The target is a response regulatory domain-containing protein from Actinomycetota, possibly a single domain of it: MLPGHHFVTTDSADWPDLVIADISRVDPMDVADSYPEIPILGFGGHTDTAGLRRAHEAGFDQVLVKNALQERAAQVVDELIA

The starting binder is a nanobody: QVQLVESGGGLVQPGGSLRLSCAASGFTISTSNMGWYRQAPGKQRELVARFNVGGSITYADSVKGRFTISGDNAKNTVYLQMNSLKPEDTAVYYCNAKLIPPDITEPLKHYWGQGTQVTVSS

Folding the sequences together gives this model.
């Protein structure tokens, strides 16, 4: 398992359907470049607005603050995978 | 409608050069991250070169010093100059655009071109 990465896989897939990345632990450009064909959900602290913007601009499909992730993870994951 | 059209691929001998073009329509390349990716048979698609909003450029280690990404805002076109080509560069090359919405709560949109084949062979 790579630090700051979480991979979501459906029961029938051999490859992840989604990457979830902690923006404080990864280089967003490197993550976006490593997974060009699957969606990326980034999360970070509510005080790191610049970090969230940088991750979004690097190619993360969506970014959330950590509190929103805890509350909304299943909804956001379903929307991104759909 | 957003469209990316690659051209310039072909068959070339080792050591040769090719220049790929990606003509964009439906958006302005200067407000987007533009990139070239490649996929060889049986392999995953990988970054070749990426031109980010703000002007920074990233190259894969395997192409540094041999490939150059550039853009022409007036023609809304991105280029990949490929020099000193090797058989390992054989792949379908894809243009990619990441359209970044001003509101970070909005999902980012990705677009891919159809691809252009590059074959480096004796």
């Amino acid at each position: 398992m790579l630090p700051g990465h979480h991979f979501v896989t459906t029961d029938s897939a051999d490859w992840p359907d989604l990457v979830i990345a902690d923006i404080s632990r990864v280089d967003p450009m490197d993550v976006a470049d490593s997974y060009p064909e699957i969606p990326i959900l980034g999360f970070g602290g509510h005080t790191d607005t610049a970090g969230l913007r940088r991750a979004h601009e690097a190619g993360f499909d969506q970014v959330l603050v950590k509190n929103a992730l805890q509350e909304r993870a299943a909804q956001v994951v379903d929307e991104l995978i759909a | 409608q957003v469209q990316l059209v690659e051209s310039g691929g072909g068959l070339v001998q080792p050591g040769g050069s090719l220049r790929l073009s990606c003509a964009a329509s439906g958006f302005t390349i200067s407000t987007s991250n533009m990139g070239w990716y490649r996929q060889a048979p049986g392999k995953q698609r990988e970054l070749v070169a990426r031109f980010n909003v703000g002007g920074s450029i990233t190259y894969a280690d395997s192409v540094k010093g041999r490939f150059t990404i550039s853009g022409d805002n007036a023609k809304n076109t991105v280029y990949l100059q490929m020099n000193s080509l090797k058989p390992e560069d054989t792949a379908v090359y894809y243009c990619n655009a990441k359209l970044i919405p001003p509101d970070i709560t909005e999902p980012l949109k990705h677009y891919w071109g159809q691809g252009t084949q590059v074959t480096v062979s004796s």

Residues are numbered sequentially along each chain, not by an antibody scheme. Structures and outcomes alike are computed, and nothing here has been measured.

The binder's CDR3 loop lies over a helical patch of the target bearing Arg53, His56 and Glu57, and reaches the loop residues Gly59 and Asp61 and the strand residues Gln62 and Val63. CDR1 touches target Glu57, while CDR2 meets Met29, Asp33 and Ala58. The framework also contributes: binder Tyr37 and Trp112 rest against target Pro36, Gln44 against Trp15 and Leu47 against Asp33, and Arg45 forms a salt bridge with Glu37. Each round modifies the working design, the best so far.

In round 1, R50Y reduces predicted engagement of the target. In CDR2, Arg50 forms a salt bridge with target Asp33 and a hydrogen bond to the Ala58 backbone. The variant cannot be placed reliably, plausibly because neutral tyrosine cannot supply the charge pair.

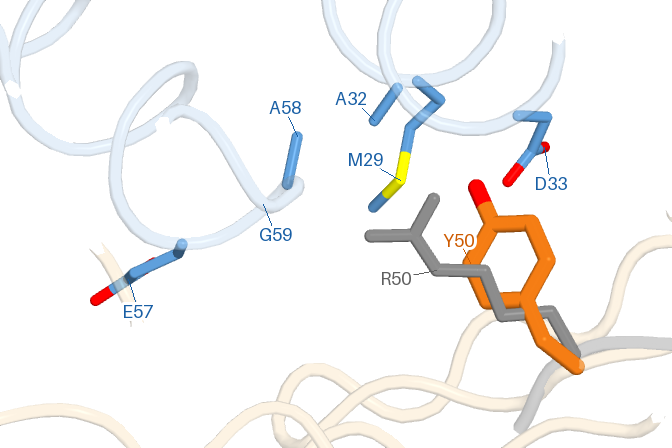
R50Y laid onto the earlier pose near target Asp33 and Ala58, with the old side chain gray, the new one orange and target residues blue. Here and below, any dashes link polar atoms that lie close in one sampled model; the description keeps to bonds found in a majority of the models.

With L108Y in round 2, predicted binding holds steady. In CDR3, Leu108 lies against target His56, Gly59 and Asp61, and pairs with Asp61 backbone to backbone. In an altered pose, tyrosine hydrogen-bonds to His56 and, through its backbone, to Gln62, but gives up that pairing. The exchange appears even, and leucine stays.

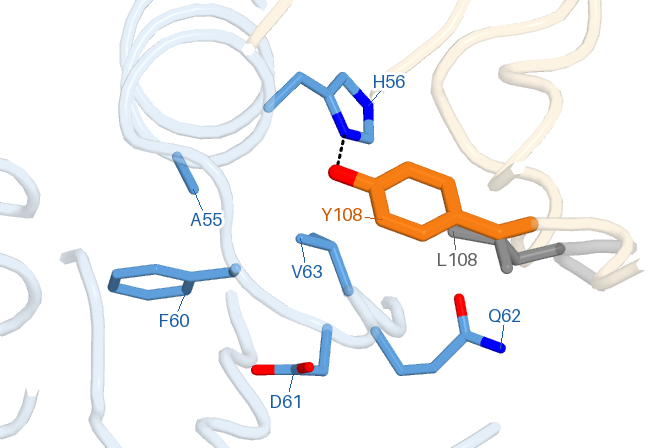
L108Y near target His56, Asp61 and Gln62, with the old binder laid onto the new pose.

In round 3, E106Y+P107I probably leaves the binder holding less tightly. The backbone of Glu106 hydrogen-bonds to target His56, while Pro107 only grazes His56, Asp61 and Gln62. No dependable pose emerges, and these contacts do not explain the loss.

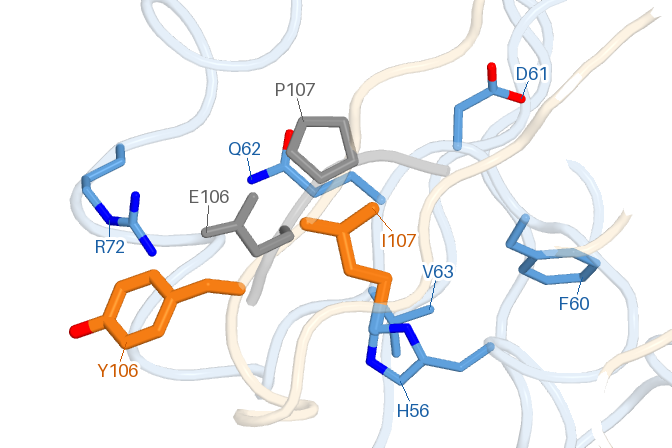
E106Y+P107I near target His56, Asp61 and Gln62.

Round 4 tests N33H+I104P, and modelled engagement falls. In CDR1, Asn33 hydrogen-bonds to the backbone of target Glu57; in CDR3, Ile104 rests on Arg53 and Val63. Both sites change together and the new pose is uncertain, so neither replacement can be singled out.

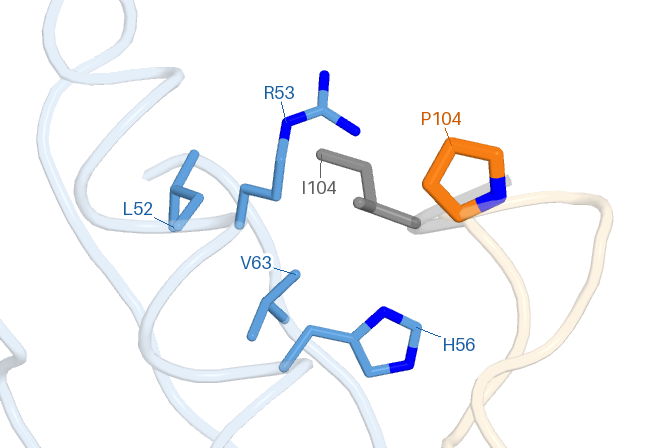
I104P laid onto the earlier pose near target Arg53 and Val63.

With I100Y+I104T in round 5, predicted binding weakens. Ile100, also in CDR3, packs against target Glu57. Tyrosine adds bulk there, while threonine offers Val63 less nonpolar surface than Ile104 does. Either might matter, but there is no reliable pose to consult.

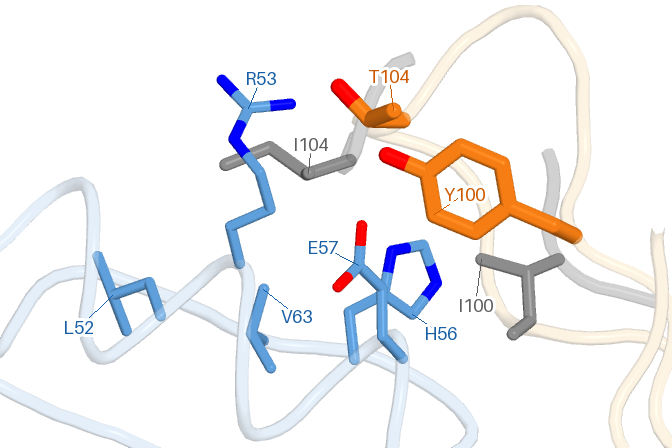
I100Y+I104T laid onto the earlier pose near target Arg53, Glu57 and Val63.

In round 6, N52M+I104P probably leaves binding about as tight. Methionine in CDR2 touches target Met29, as Asn52 does, and Pro104 lies on His56 instead of Arg53 and Val63. Proline is therefore tolerable in this combination, but the pair is not kept.

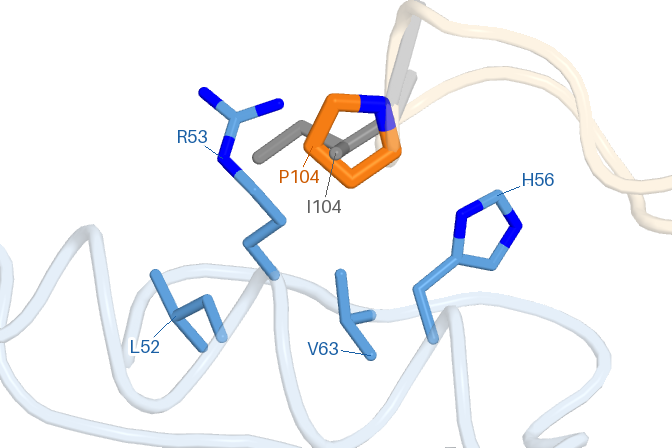
I104P near target Arg53, His56 and Val63.

The computed effect of R50N+P102Y in round 7 is reduced engagement, with no trustworthy pose. Pro102 only brushes target Arg53, whereas asparagine at 50 removes the charge that pairs with Asp33. Round 1 makes that the likelier cause, though Tyr102 may contribute.

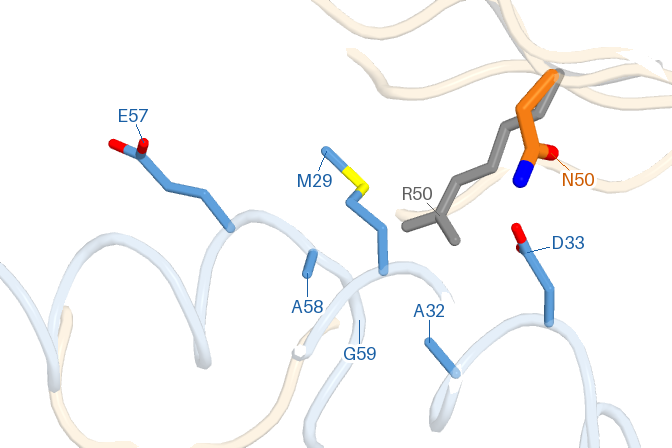
R50N laid onto the earlier pose near target Asp33 and Ala58.

With N33S+L108W in round 8, predicted binding weakens, and the pose is unresolved. Serine may be too short to reach the target's Glu57 backbone as Asn33 does, or tryptophan too large for the space beside His56 and Asp61.

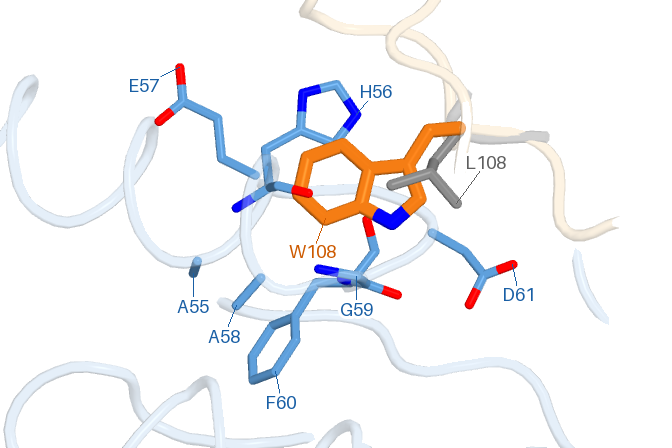
L108W laid onto the earlier pose near target His56, Gly59 and Asp61.

In round 9, I100R+L108H probably loosens binding. Polar side chains replace the aliphatic ones lying against target Glu57 and against His56, Gly59 and Asp61. Without a credible pose, their separate effects are unclear.

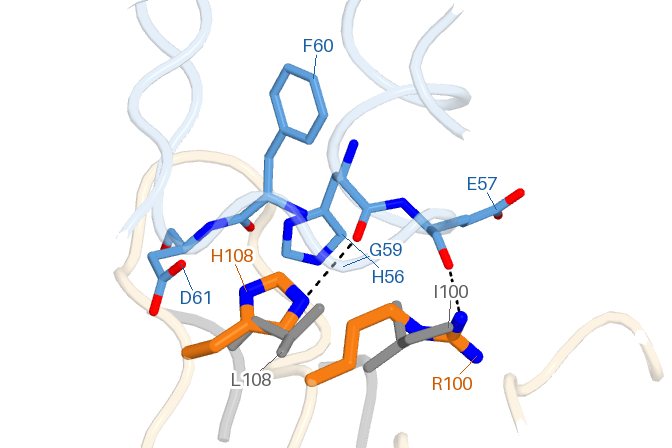
I100R+L108H near target His56, Glu57 and Asp61.

Round 10 tests I100R alone, and predicted engagement again drops. Arginine might seem a natural partner for target Glu57, yet no convincing complex forms. Ile100 presumably fits by covering the glutamate's nonpolar stem, and a nearby opposite charge does not guarantee a salt bridge.

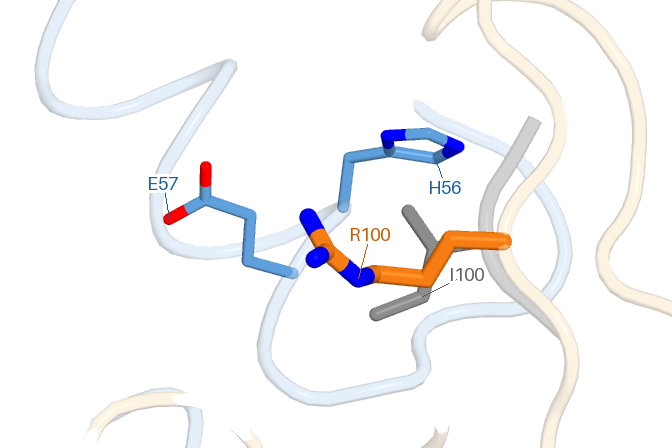
I100R near target His56 and Glu57.

With I104K in round 11, modelled binding weakens and the binder's placement becomes uncertain. Lysine would bring a positive charge to where Ile104 meets target Arg53 and Val63. Repulsion from the arginine and a poor match to the valine are plausible causes.

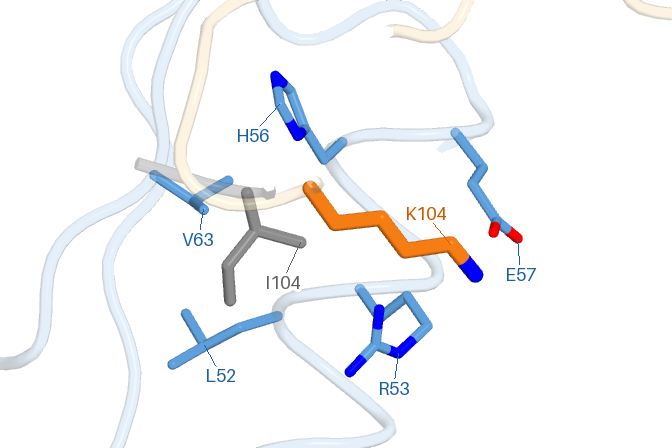
I104K laid onto the earlier pose near target Arg53 and Val63.

In round 12, R50H+I100K probably leaves the binder less tightly bound, with no reliable pose. Histidine, short and mostly neutral, is a poor substitute in the salt bridge to target Asp33, and lysine puts a charge at 100 beside Glu57. Both echo earlier losses, so either could be responsible.

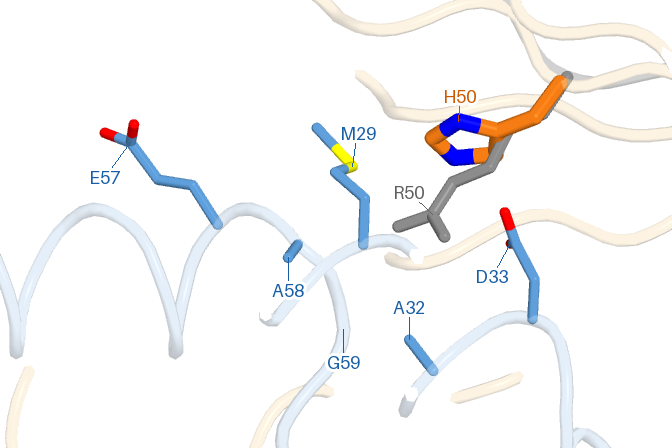
R50H laid onto the earlier pose near target Asp33 and Ala58.

In round 13, E106H gives predicted engagement comparable to the working design's. Histidine keeps the backbone hydrogen bond to target His56. Because the contact uses main-chain atoms, the side chain seems to matter little. Glutamate stays.

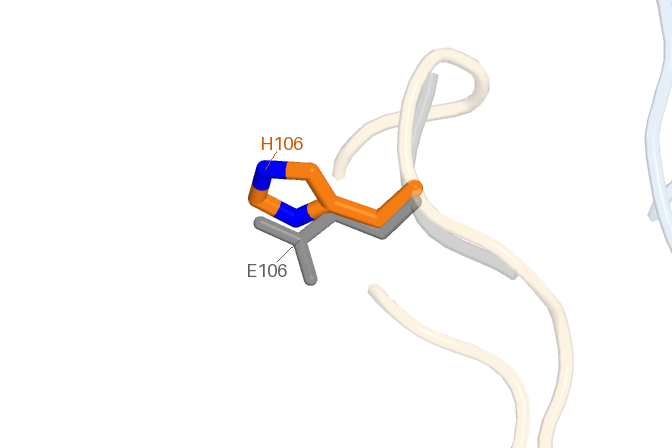
E106H, with no target residue close enough to be drawn.

With I100L+P101E in round 14, predicted binding is essentially unchanged. Leucine retains the contact with target Glu57 and adds His56. Glu101 touches His56 as Pro101 does and also hydrogen-bonds to it through its backbone, which, unlike proline's, has an amide hydrogen. Binder Ile104 gains contact with Leu52 and Pro107 with Gln62, but Glu106 loses its bond to His56. The pair is set aside.

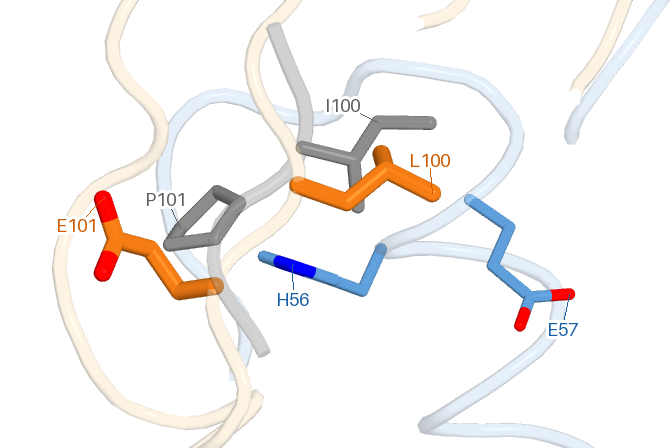
I100L+P101E near target His56 and Glu57.

In round 15, N33H+E106Y probably leaves binding just as tight and is not kept. His33 preserves the bond to the target's Glu57 backbone, and Tyr106 the backbone bond to His56, although binder Thr105 loses its bond to Gln62. Each replacement appeared earlier in a weaker pair, so effects evidently depend on context.

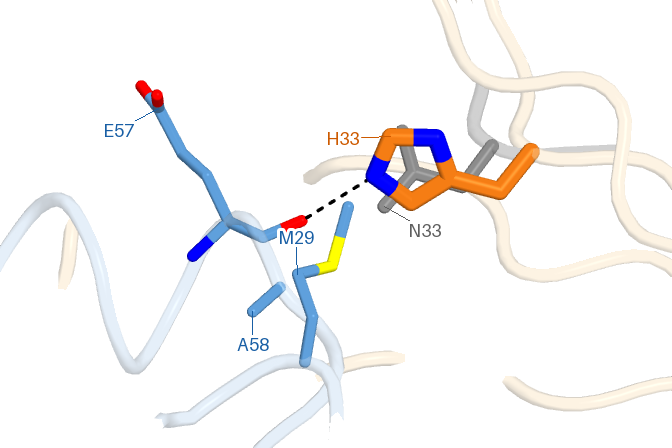
N33H near target Met29, Glu57 and Ala58.

Round 16 tests P101E+I104W, and predicted engagement improves. Tryptophan keeps isoleucine's contacts with target Arg53 and Val63 and extends to Leu52 and His56; its broad ring suits this patch of nonpolar and flat side chains. Glu101 again gains a backbone bond to His56 while Glu106 loses its own. Round 14 hints that tryptophan supplies the gain, but neither replacement is tested alone. Both enter the working design.

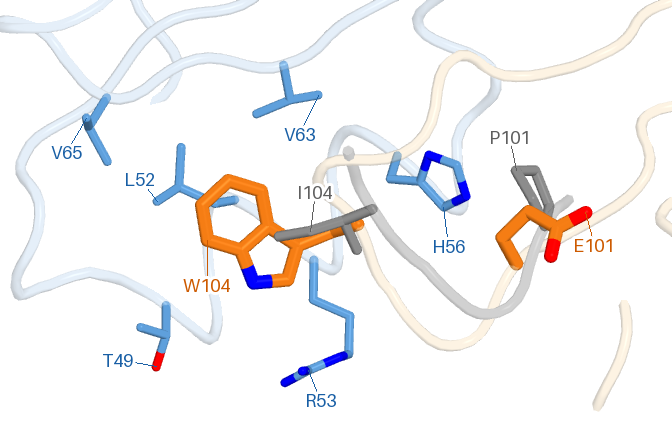
P101E+I104W near target Leu52, Arg53, His56 and Val63.

With T105G+H110D in round 17, predicted binding weakens sharply, and no firm pose is found. In CDR3, Thr105 hydrogen-bonds through its backbone to target Gln62, and His110 touches and hydrogen-bonds to Asp61. Glycine may slacken the loop, and aspartate may repel Asp61. The working design stands.

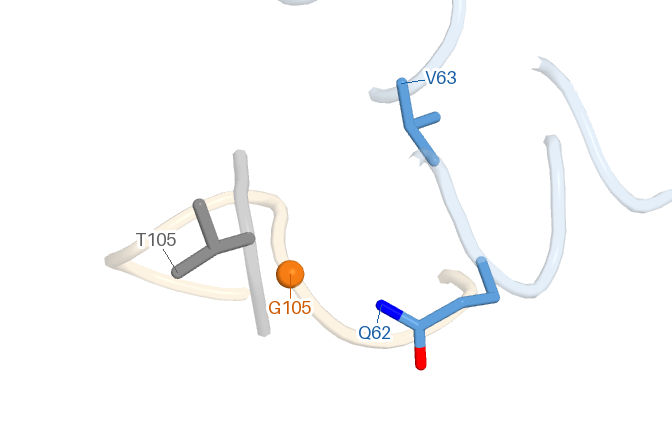
T105G laid onto the earlier pose near target Gln62 and Val63.

In round 18, L108N probably leaves the binder holding far more tightly. Asparagine gives up leucine's packing but keeps the backbone pairing with target Asp61, and adds hydrogen bonds to His56 and to the backbones of His56 and Phe60. Its compact amide apparently satisfies polar groups that leucine cannot, and that the larger tyrosine does not match in the same way. Binder Trp104 gains contact with Thr49 and a backbone bond to His56, while His110 loses its bond to Asp61. The replacement is carried forward.

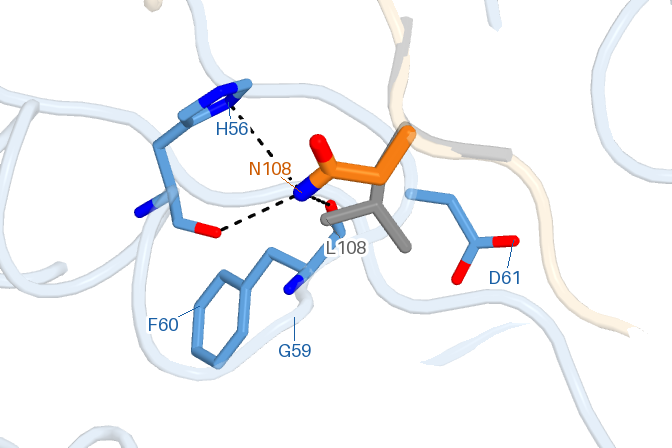
L108N near target His56, Phe60 and Asp61.

In round 19, D103E+P107I improves computed engagement over the working design. Asp103 only skims target His56, whereas Glu103 hydrogen-bonds to it through its backbone. Ile107 packs against Gln62, which proline merely grazes, although binder Trp104 loses Thr49. The loop may settle closer, but the credit cannot be divided, and P107I was also part of round 3's weaker pair. Both are kept.

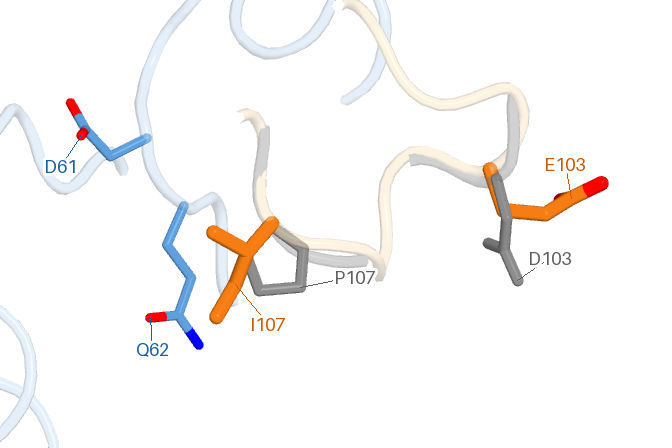
D103E+P107I near target Asp61 and Gln62.

The best design overall carries P101E+D103E+I104W+P107I+L108N, all in CDR3. It has a confidently modelled interface and is predicted to bind far better than the starting nanobody: QVQLVESGGGLVQPGGSLRLSCAASGFTISTSNMGWYRQAPGKQRELVARFNVGGSITYADSVKGRFTISGDNAKNTVYLQMNSLKPEDTAVYYCNAKLIEPEWTEINKHYWGQGTQVTVSS

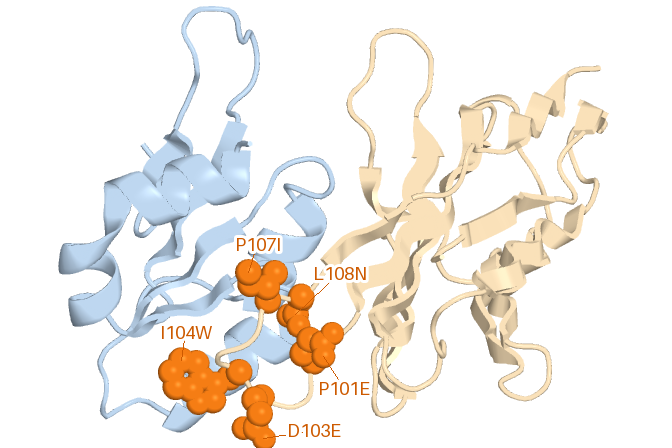
The final complex, with the target pale blue, the binder pale orange and side chains that differ from the start as orange spheres.

The predictions favor a CDR3 wrapped around target His56. At binder position 108, the clearest single gain comes from a small amide that bonds to His56 and the neighboring backbone; larger rings bring no benefit. Position 104 favors a broad aromatic side chain over Leu52, Arg53, His56 and Val63. The glutamates at 101 and 103 bond to His56 through their backbones, so their charge may be incidental, and isoleucine at 107 covers Gln62. Around this center, the models favor arginine at 50 opposite Asp33, an aliphatic side chain at 100 against Glu57, asparagine or histidine at 33, and the original framework contacts with Trp15, Pro36 and Glu37. They disfavor losing Arg50, placing positive charge at 100 or 104, and combining glycine at 105 with aspartate at 110.